Side-chain swaps in an antibody Fv against PilZ

The surface that this antibody Fv covered on PilZ, a pilus assembly protein from Burkholderiales, consisted mostly of beta strands and their adjoining loops. It mixed hydrophobic side chains with polar and charged ones. All structures and binding effects described here came from a prediction model, so they are presumably sensible estimates, but none was measured.

Target sequence: MSGPSSTSTSAGPRPSVIQLVFRERGALYAAYIPAFTDGGLFVPTTRDYKLGDDIYLLLSLPDDIQRYPVAGKIAWITPPNASGGRTQGVGVKFPNDDKTRLLRVKIEEILGTAVSSAKPTQTL

Starting design: VH: QVQLVQSGAEVKKPGSSVKVSCKASGGDFSSLQFHWVRQAPGQGLEWMGIIFVLMDITYYNQRFKGRVTITADESTSTAYMELSSLRSEDTAVYYCAREEFLEGGAFVILVWGQGTLVTVSS VL: DIVMTQTPLSLSVTPGQPASISCRSSQSVVNNNGNSILHWYLQKPGQSPQLLIYEASNRASGVPDRFSGSGSGTDFTLKISRVEAEDVGVYYCMQFLELPNTFGQGTKLEIK

Co-folded model of the target and the binder:
Amino acid sequence: MSGPSSTSTSAGPRPSVIQLVFRERGALYAAYIPAFTDGGLFVPTTRDYKLGDDIYLLLSLPDDIQRYPVAGKIAWITPPNASGGRTQGVGVKFPNDDKTRLLRVKIEEILGTAVSSAKPTQTL
Amino acid sequence: QVQLVQSGAEVKKPGSSVKVSCKASGGDFSSLQFHWVRQAPGQGLEWMGIIFVLMDITYYNQRFKGRVTITADESTSTAYMELSSLRSEDTAVYYCAREEFLEGGAFVILVWGQGTLVTVSS
Amino acid sequence: DIVMTQTPLSLSVTPGQPASISCRSSQSVVNNNGNSILHWYLQKPGQSPQLLIYEASNRASGVPDRFSGSGSGTDFTLKISRVEAEDVGVYYCMQFLELPNTFGQGTKLEIK
């Protein structure tokens, strides 16, 4: 990941790393996007993104003291006042790399008992 | 109790490099984020970068133009910061600091090392 | 980068009197849970910084209740209801929402 590990000079623009906190399993379940090939997360935001943009997250998971930096790409956008009462935000596709696959496993372990729920998610 | 003990003061010539160590005791070294912050004489605090030890990922303040390298050695519970191509304006106290996860779910920089004075002079 | 601007940069206060320090961010420091990720630190003379207030308004463990923080979004205030001699030092706000993390310039508190 070039953004979080970058040693770039201060002269050029770079994306910030945005905090995303999930304190409870239900909130994580609602945001998680298993339909993406490598998994993903819905990020509520009013910031203006375009499809394919890089986005960098600093992810906090329920009952976990580690923060996880994640580089992803915007894969969809829910605009303000979207039909069906959807929250404004973006869907972030996880990259195909080893560290993020380990994170995906960790997320899915947390959600394991919740996957039997029929409750709606932010994206489905 | 977590403690951070840094290496001793250093005097360096312009153009050289310095590597400051930060040994952590107590707590789980790998699950913690370590920050480096510097303070020039009479000046404020300047954030330099962070290492996510578990993920082996670093993020640097671009103001240092690629001159800073932050590493960690899990086997010795020690974080390091190396600053290269030193200039006189790099004279500062260099702090390592560790994140903590507080009651209520907040992350903060809580534990600080004692600071390491690096003096750059010809 | 989120720029943090403190005012005033220097305070001189008679013991027992109140003090107030302002911190403004160039953009919102609110996270996805609605919390303002803004922390206050005190650096006493010759010491490392110490946490006073986290997430705008919560006192850190061991911090006296004469210290309080308020504000949200972009405008924040640290108040000391009755300044004591041990409060001398430099106060910093810091946004912790985004990398790079950034500090305000500092406010030096002195006793008259």
């Amino acid at each position: 990941m070039s953004g979080p590990s970058s040693t770039s000079t201060s002269a050029g623009p770079r994306p910030s790393v945005i905090q995303l906190v999930f304190r409870e399993r239900g909130a994580l379940y609602a945001a998680y996007i298993p339909a993406f090939t490598d998994g993903g997360l819905f990020v509520p935001t009013t910031r203006d993104y375009k499809l394919g943009d890089d986005i960098y997250l600093l992810l906090s998971l329920p009952d976990d003291i580690q923060r996880y930096p994640v580089a992803g790409k915007i894969a969809w956008i829910t605009p303000p006042n979207a039909s069906g009462g959807r929250t404004q935000g973006v869907g972030v596709k996880f990259p195909n790399d080893d560290k993020t696959r380990l994170l995906r496993v960790k997320i899915e372990e947390i959600l394991g008992t919740a996957v039997s729920s029929a409750k709606p998610t932010q994206t489905l | 109790q977590v403690q951070l003990v840094q290496s001793g003061a250093e005097v360096k010539k312009p153009g050289s490099s310095v590597k400051v160590s930060c040994k952590a005791s107590g707590g789980d070294f790998s699950s913690l984020q370590f920050h480096w912050v510097r303070q020039a004489p009479g000046q404020g605090l300047e954030w330099m970068g962070i290492i996510f030890v578990l993920m082996d990922i670093t993020y640097y303040n671009q103001r240092f133009k690629g001159r800073v390298t932050i590493t960690a050695d899990e086997s010795t519970s020690t974080a390091y910061m190396e600053l290269s191509s030193l200039r006189s304006e790099d004279t500062a106290v260099y702090y390592c600091a560790r994140e903590e996860f507080l009651e209520g779910g907040a992350f903060v920089i809580l534990v600080w090392g004692q600071g390491t004075l690096v003096t750059v002079s010809s | 980068d989120i720029v943090m601007t403190q005012t005033p940069l220097s305070l001189s206060v008679t013991p027992g009197q109140p003090a107030s320090i302002s911190c403004r961010s160039s953009q919102s420091v609110v996270n996805n849970n609605g919390n303002s990720i803004l922390h206050w630190y005190l650096q006493k003379p010759g010491q490392s910084p110490q946490l006073l207030i986290y997430e705008a308004s919560n006192r850190a463990s061991g911090v006296p209740d004469r210290f309080s923080g308020s504000g949200s979004g972009t405008d924040f205030t640290l108040k000391i209801s009755r300044v004591e001699a041990e409060d001398v030092g430099v106060y910093y706000c810091m946004q912790f929402l985004e990398l790079p993390n950034t500090f305000g310039q500092g406010t030096k508190l002195e006793i008259k």

HC and LC mark the binder's heavy and light chains, each numbered sequentially. Every mutant was built from and compared with the running best, initially the starting design.

Swapping HC Glu99 to Trp, in CDR-H3, was expected to give a far weaker binder. The glutamate had formed a salt bridge with target Arg67, whereas the tryptophan could not be placed reliably. Replacing the arginine's charge partner with a bulky neutral ring probably caused the damage, and the glutamate stayed.

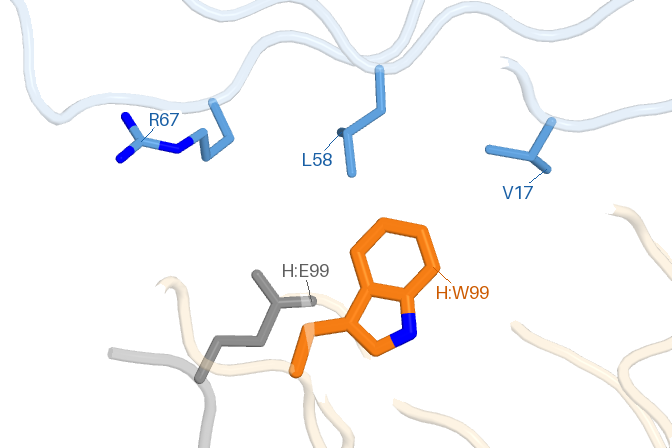
HC Glu99 to Trp, with the old side chain in gray, the new one in orange, and target Val17, Leu58 and Arg67 in blue. In every panel, a dashed line is a polar contact in that particular model; some don't hold up in repeat predictions, and the text doesn't count them.

The mutant HC Phe101 to Lys, in the same loop, was expected to be a stronger binder and became the running best. Phenylalanine had simply rested against target Ile65. Lysine kept that contact and added hydrogen bonds to target Ser60 and the backbone of target Leu61 and Asp64. Its long hydrocarbon stem apparently preserved the packing while its amino group reached oxygens that the ring could not use. Elsewhere, LC Leu99 gained contact with target Leu58.

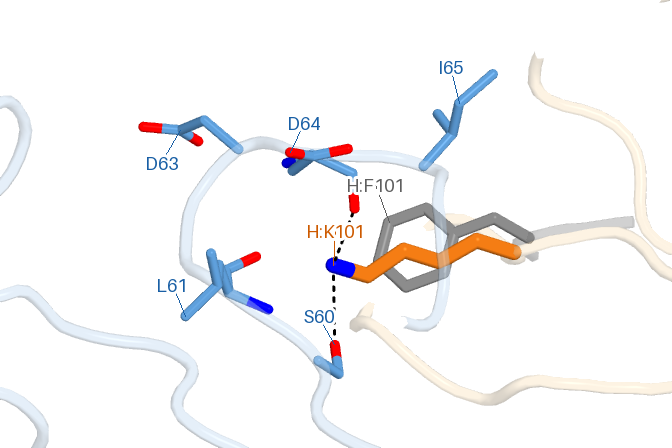
HC Phe101 to Lys beside target Ser60, Leu61, Asp63, Asp64 and Ile65.

Pairing HC Phe107 to Ile in CDR-H3 with LC Phe96 to Trp in CDR-L3 produced what was expected to be a weaker binder. HC Phe107 had lain against target Ser60, Ile65, Gln66 and Arg67, but isoleucine reached only the arginine. The LC tryptophan exchanged contact with target Arg67 for Gln19 and Leu58, including a backbone hydrogen bond to the glutamine. HC Ser31 and LC Asn31 also lost contacts. Neither swap could be blamed alone, and both were dropped.

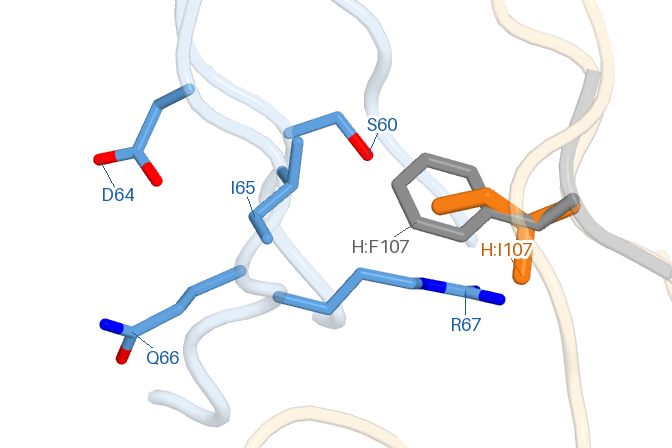
HC Phe107 to Ile with target Ser60, Asp64, Ile65, Gln66 and Arg67.

With LC Val30 to Lys in CDR-L1 and LC Glu98 to Asp in CDR-L3, expected binding was about unchanged. LC position 30 had no lasting contact in either form. The shorter aspartate gave up a salt bridge to target Arg47 and only grazed target Val17. Meanwhile, target Gln19 traded its hydrogen bond with LC Asn31 for one with LC Phe96. The salt bridge seemed dispensable, but neither swap was kept.

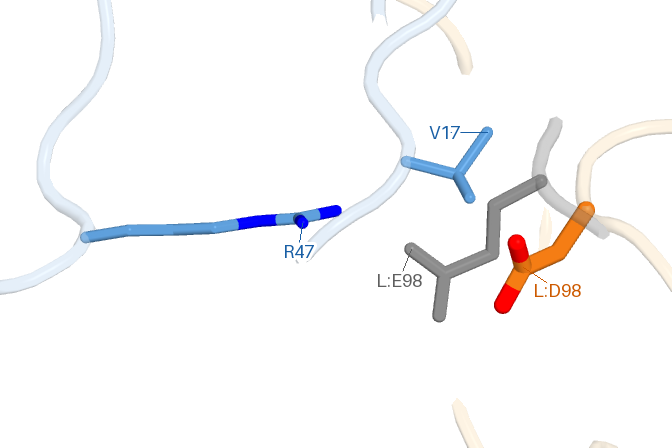
LC Glu98 to Asp near target Val17 and Arg47.

HC Ser30 to Arg, in CDR-H1, was expected to yield a comparable binder and was set aside. Both side chains merely brushed target Gln66, so the added charge evidently found no partner. HC Lys101 lost its hydrogen bond to target Ser60 at no apparent cost.

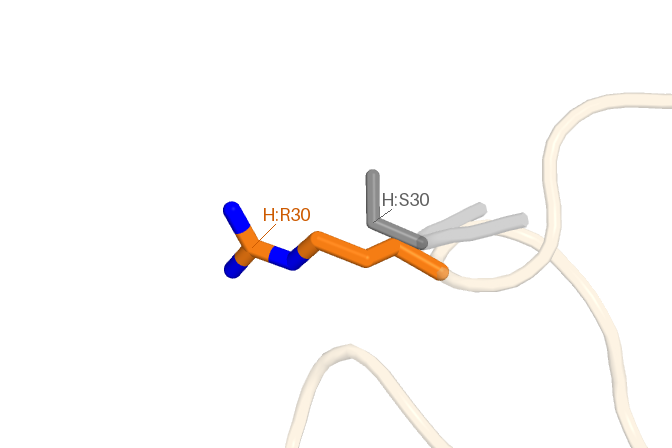
HC Ser30 to Arg, with no target residue near enough to draw.

The mutant combining HC Ser31 to Asn in CDR-H1 and HC Thr58 to Gln in CDR-H2 was expected to be neither stronger nor weaker. Asparagine leaned on target Ile65 as serine had. Glutamine lost the threonine's hydrogen bond to the backbone of target Ser5 and scarcely met target Gly3 and Pro4, suggesting that this terminal segment contributed little. The running best stood.

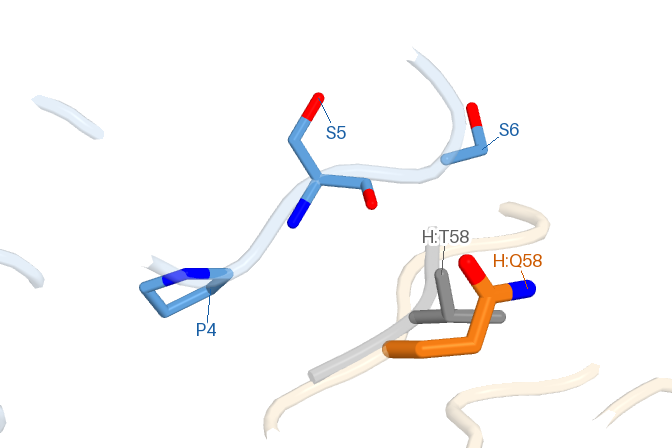
HC Thr58 to Gln beside target Pro4, Ser5 and Ser6.

After HC Ile109 to Leu in CDR-H3, the Fv was expected to bind about as well as before. Neither isomer engaged the target consistently, which probably explained the indifference, although LC Phe96 lost contact with target Arg67. Isoleucine was retained.

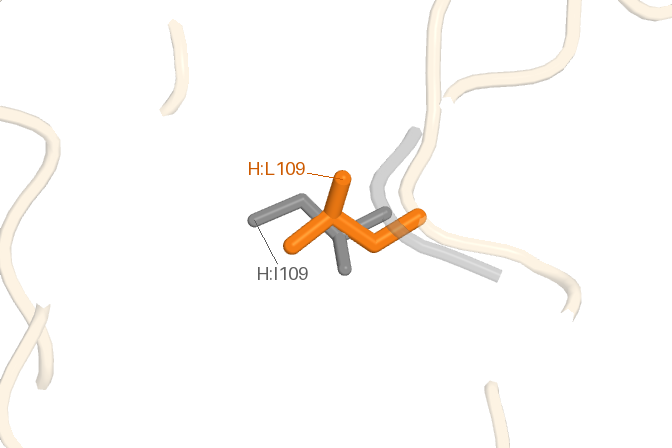
HC Ile109 to Leu, with no target residue within drawing range.

HC Asp56 to Leu, in CDR-H2, left expected binding much the same and was not adopted. A backbone hydrogen bond with target Lys99 disappeared, and leucine found nothing to replace it. The bond from HC Lys101 to the backbone of target Leu61 went too, so neither link appeared essential.

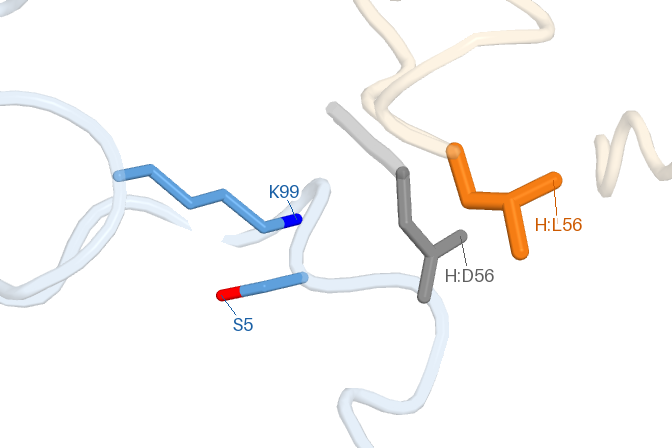
HC Asp56 to Leu with target Ser5 and Lys99.

Changing HC Gly104 to Pro in CDR-H3 was expected to make an equally strong binder. The backbone hydrogen bond to target Arg23 survived, suggesting that the loop tolerated the more rigid residue, though HC Lys101 lost its bond to target Ser60. Glycine remained.

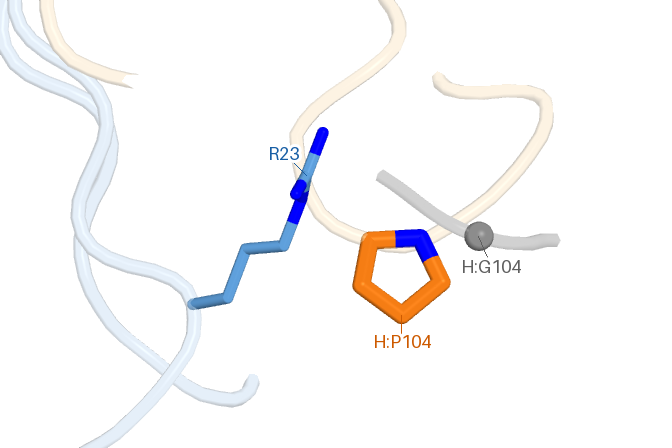
HC Gly104 to Pro next to target Arg23.

The mutant carrying LC Ile37 to Leu in CDR-L1 and LC Leu99 to Ile in CDR-L3 was expected to be a weaker binder and was discarded. The local contacts did not explain this: LC position 37 still skimmed target Gln19, and LC position 99 still sat against target Val17 and Leu58. The hydrogen bond from LC Asn31 to target Gln19 and the salt bridge from LC Glu98 to target Arg47 vanished, but both had been lost before without penalty.

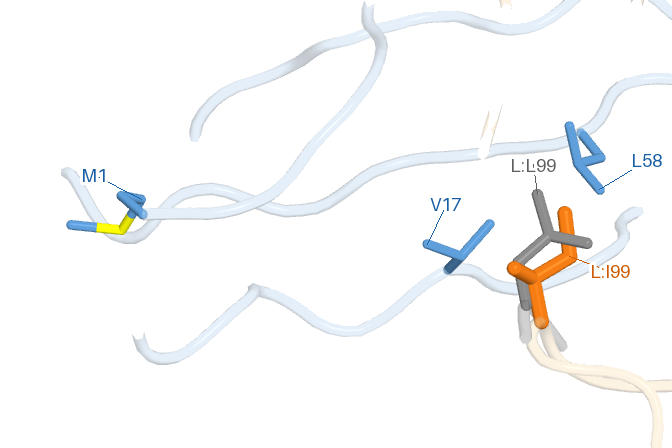
LC Leu99 to Ile among target Met1, Val17 and Leu58.

LC Leu99 to Asn, made alone, was expected to be a weaker binder as well. Leucine had spanned target Val17 and Leu58, whereas asparagine touched only the valine. A polar amide was presumably a poor match for these hydrophobic strand residues. HC Ser31 also parted from target Ile65, and HC Lys101 lost its bond to target Ser60. Leucine was kept.

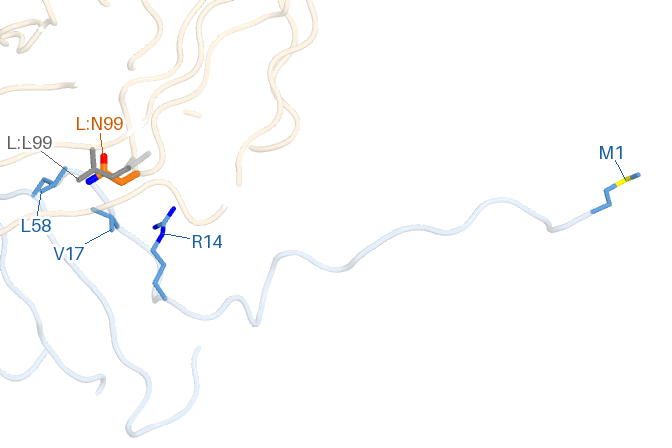
LC Leu99 to Asn among target Met1, Arg14, Val17 and Leu58.

For LC Asn32 to Phe in CDR-L1, the expectation was a binder of similar strength. Asparagine had contacted target Leu20 and Pro44 and hydrogen-bonded to the backbone of target Val21. The ring instead spread over target Ile18, Leu20, Val43, Thr45 and Arg47. LC Asn33 and LC Leu97 gained packing, while LC Glu98 lost its salt bridge. Broader packing may only have offset the polar losses, and the swap was not carried forward.

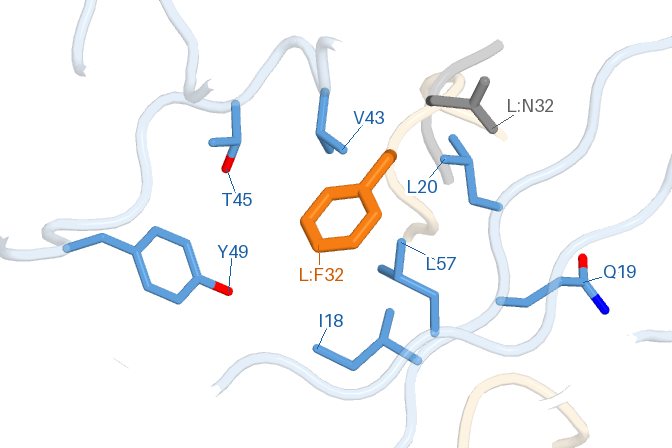
LC Asn32 to Phe with target residues including Ile18, Leu20, Val43 and Thr45.

HC Thr58 to Ser made no appreciable difference to expected binding and was not kept. Although serine retained a hydroxyl, it lost the hydrogen bond to the backbone of target Ser5, and HC Phe107 slipped off target Ile65. Both contacts appeared expendable.

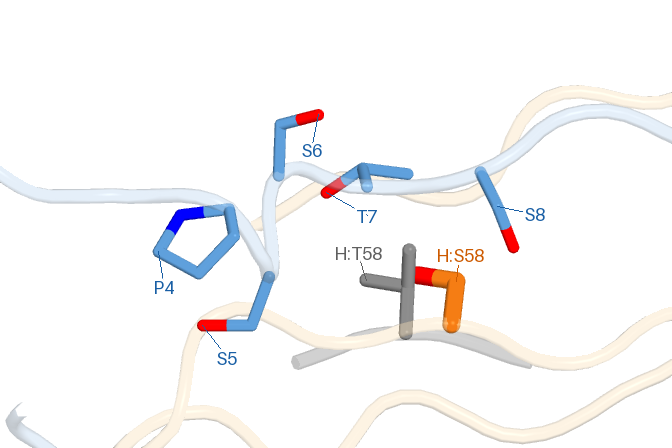
HC Thr58 to Ser alongside target Pro4 through Ser8.

Together, HC Thr58 to Ala and LC Asn33 to Asp were expected to make a stronger binder, and both entered the running best. Alanine lost the bond to target Ser5. In CDR-L1, aspartate replaced a hydrogen bond to the backbone of target Val21 with a salt bridge to target Arg23. Elsewhere, HC Met55 gained contact with target Gln66 but lost its backbone bond to target Lys99, and LC Asn31 lost its bond to target Gln19. The new charge pair was a plausible cause, since other mutants at HC position 58 had been neutral, but neither swap was tested alone.

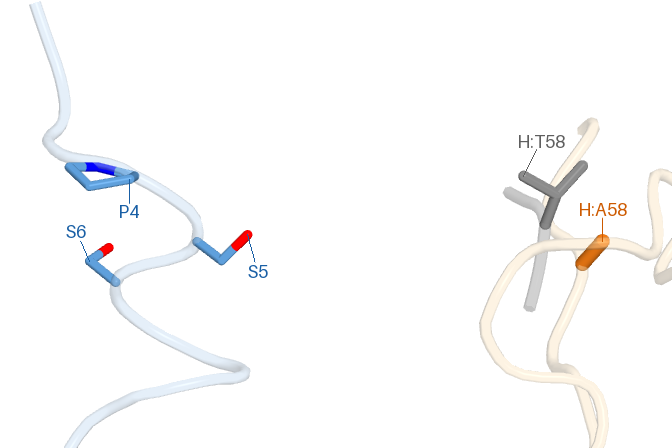
HC Thr58 to Ala beside target Pro4, Ser5 and Ser6.

With HC Phe107 to His, the Fv was expected to be a stronger binder, and the swap was kept. Histidine stayed against target Ser60 and Arg67, gave up target Ile65 and added a hydrogen bond to the serine. It probably suited the site because it was flat like phenylalanine yet able to hydrogen-bond, whereas the earlier isoleucine offered neither property.

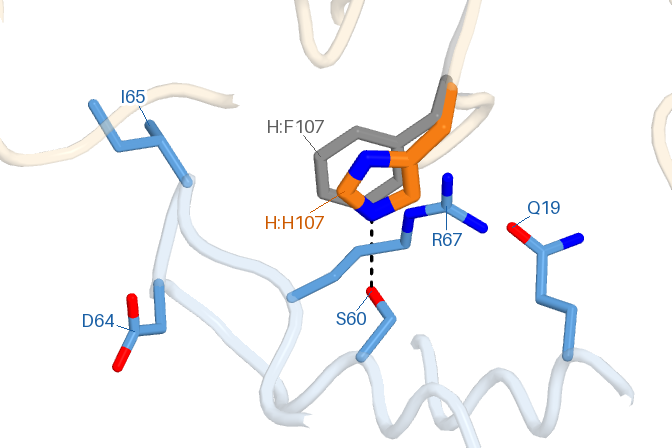
HC Phe107 to His with target Gln19, Ser60, Asp64, Ile65 and Arg67.

That mutant was the best overall, carrying HC Thr58 to Ala, HC Phe101 to Lys, HC Phe107 to His and LC Asn33 to Asp. It was expected to be a far stronger binder than the starting design, and its interface was modelled with confidence.

Final design: VH: QVQLVQSGAEVKKPGSSVKVSCKASGGDFSSLQFHWVRQAPGQGLEWMGIIFVLMDIAYYNQRFKGRVTITADESTSTAYMELSSLRSEDTAVYYCAREEKLEGGAHVILVWGQGTLVTVSS VL: DIVMTQTPLSLSVTPGQPASISCRSSQSVVNNDGNSILHWYLQKPGQSPQLLIYEASNRASGVPDRFSGSGSGTDFTLKISRVEAEDVGVYYCMQFLELPNTFGQGTKLEIK

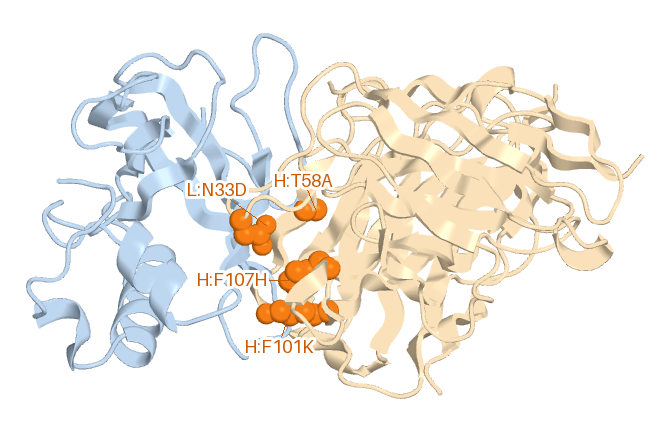
The whole final complex, with the target in pale blue, the binder in pale orange and the side chains that differ from the start as orange spheres.

Against this face of PilZ, the predictions favored polar side chains in CDR-H3: an acid at HC position 99 for target Arg67, a lysine at HC position 101 for the backbone of the target loop after Ser60, and a hydrogen-bonding ring at HC position 107 for that serine. They also favored leucine at LC position 99, against target Val17 and Leu58, and, less certainly, an acid at LC position 33 facing target Arg23, tried only with alanine at HC position 58. HC Phe52, Met55, Ile57 and Tyr59 packed around target Pro69 but were never varied. The predictions argued against a bulky neutral ring in place of the acid at HC position 99 and a small polar residue at LC position 99, and offered little reward for swaps at positions that hardly reached the target.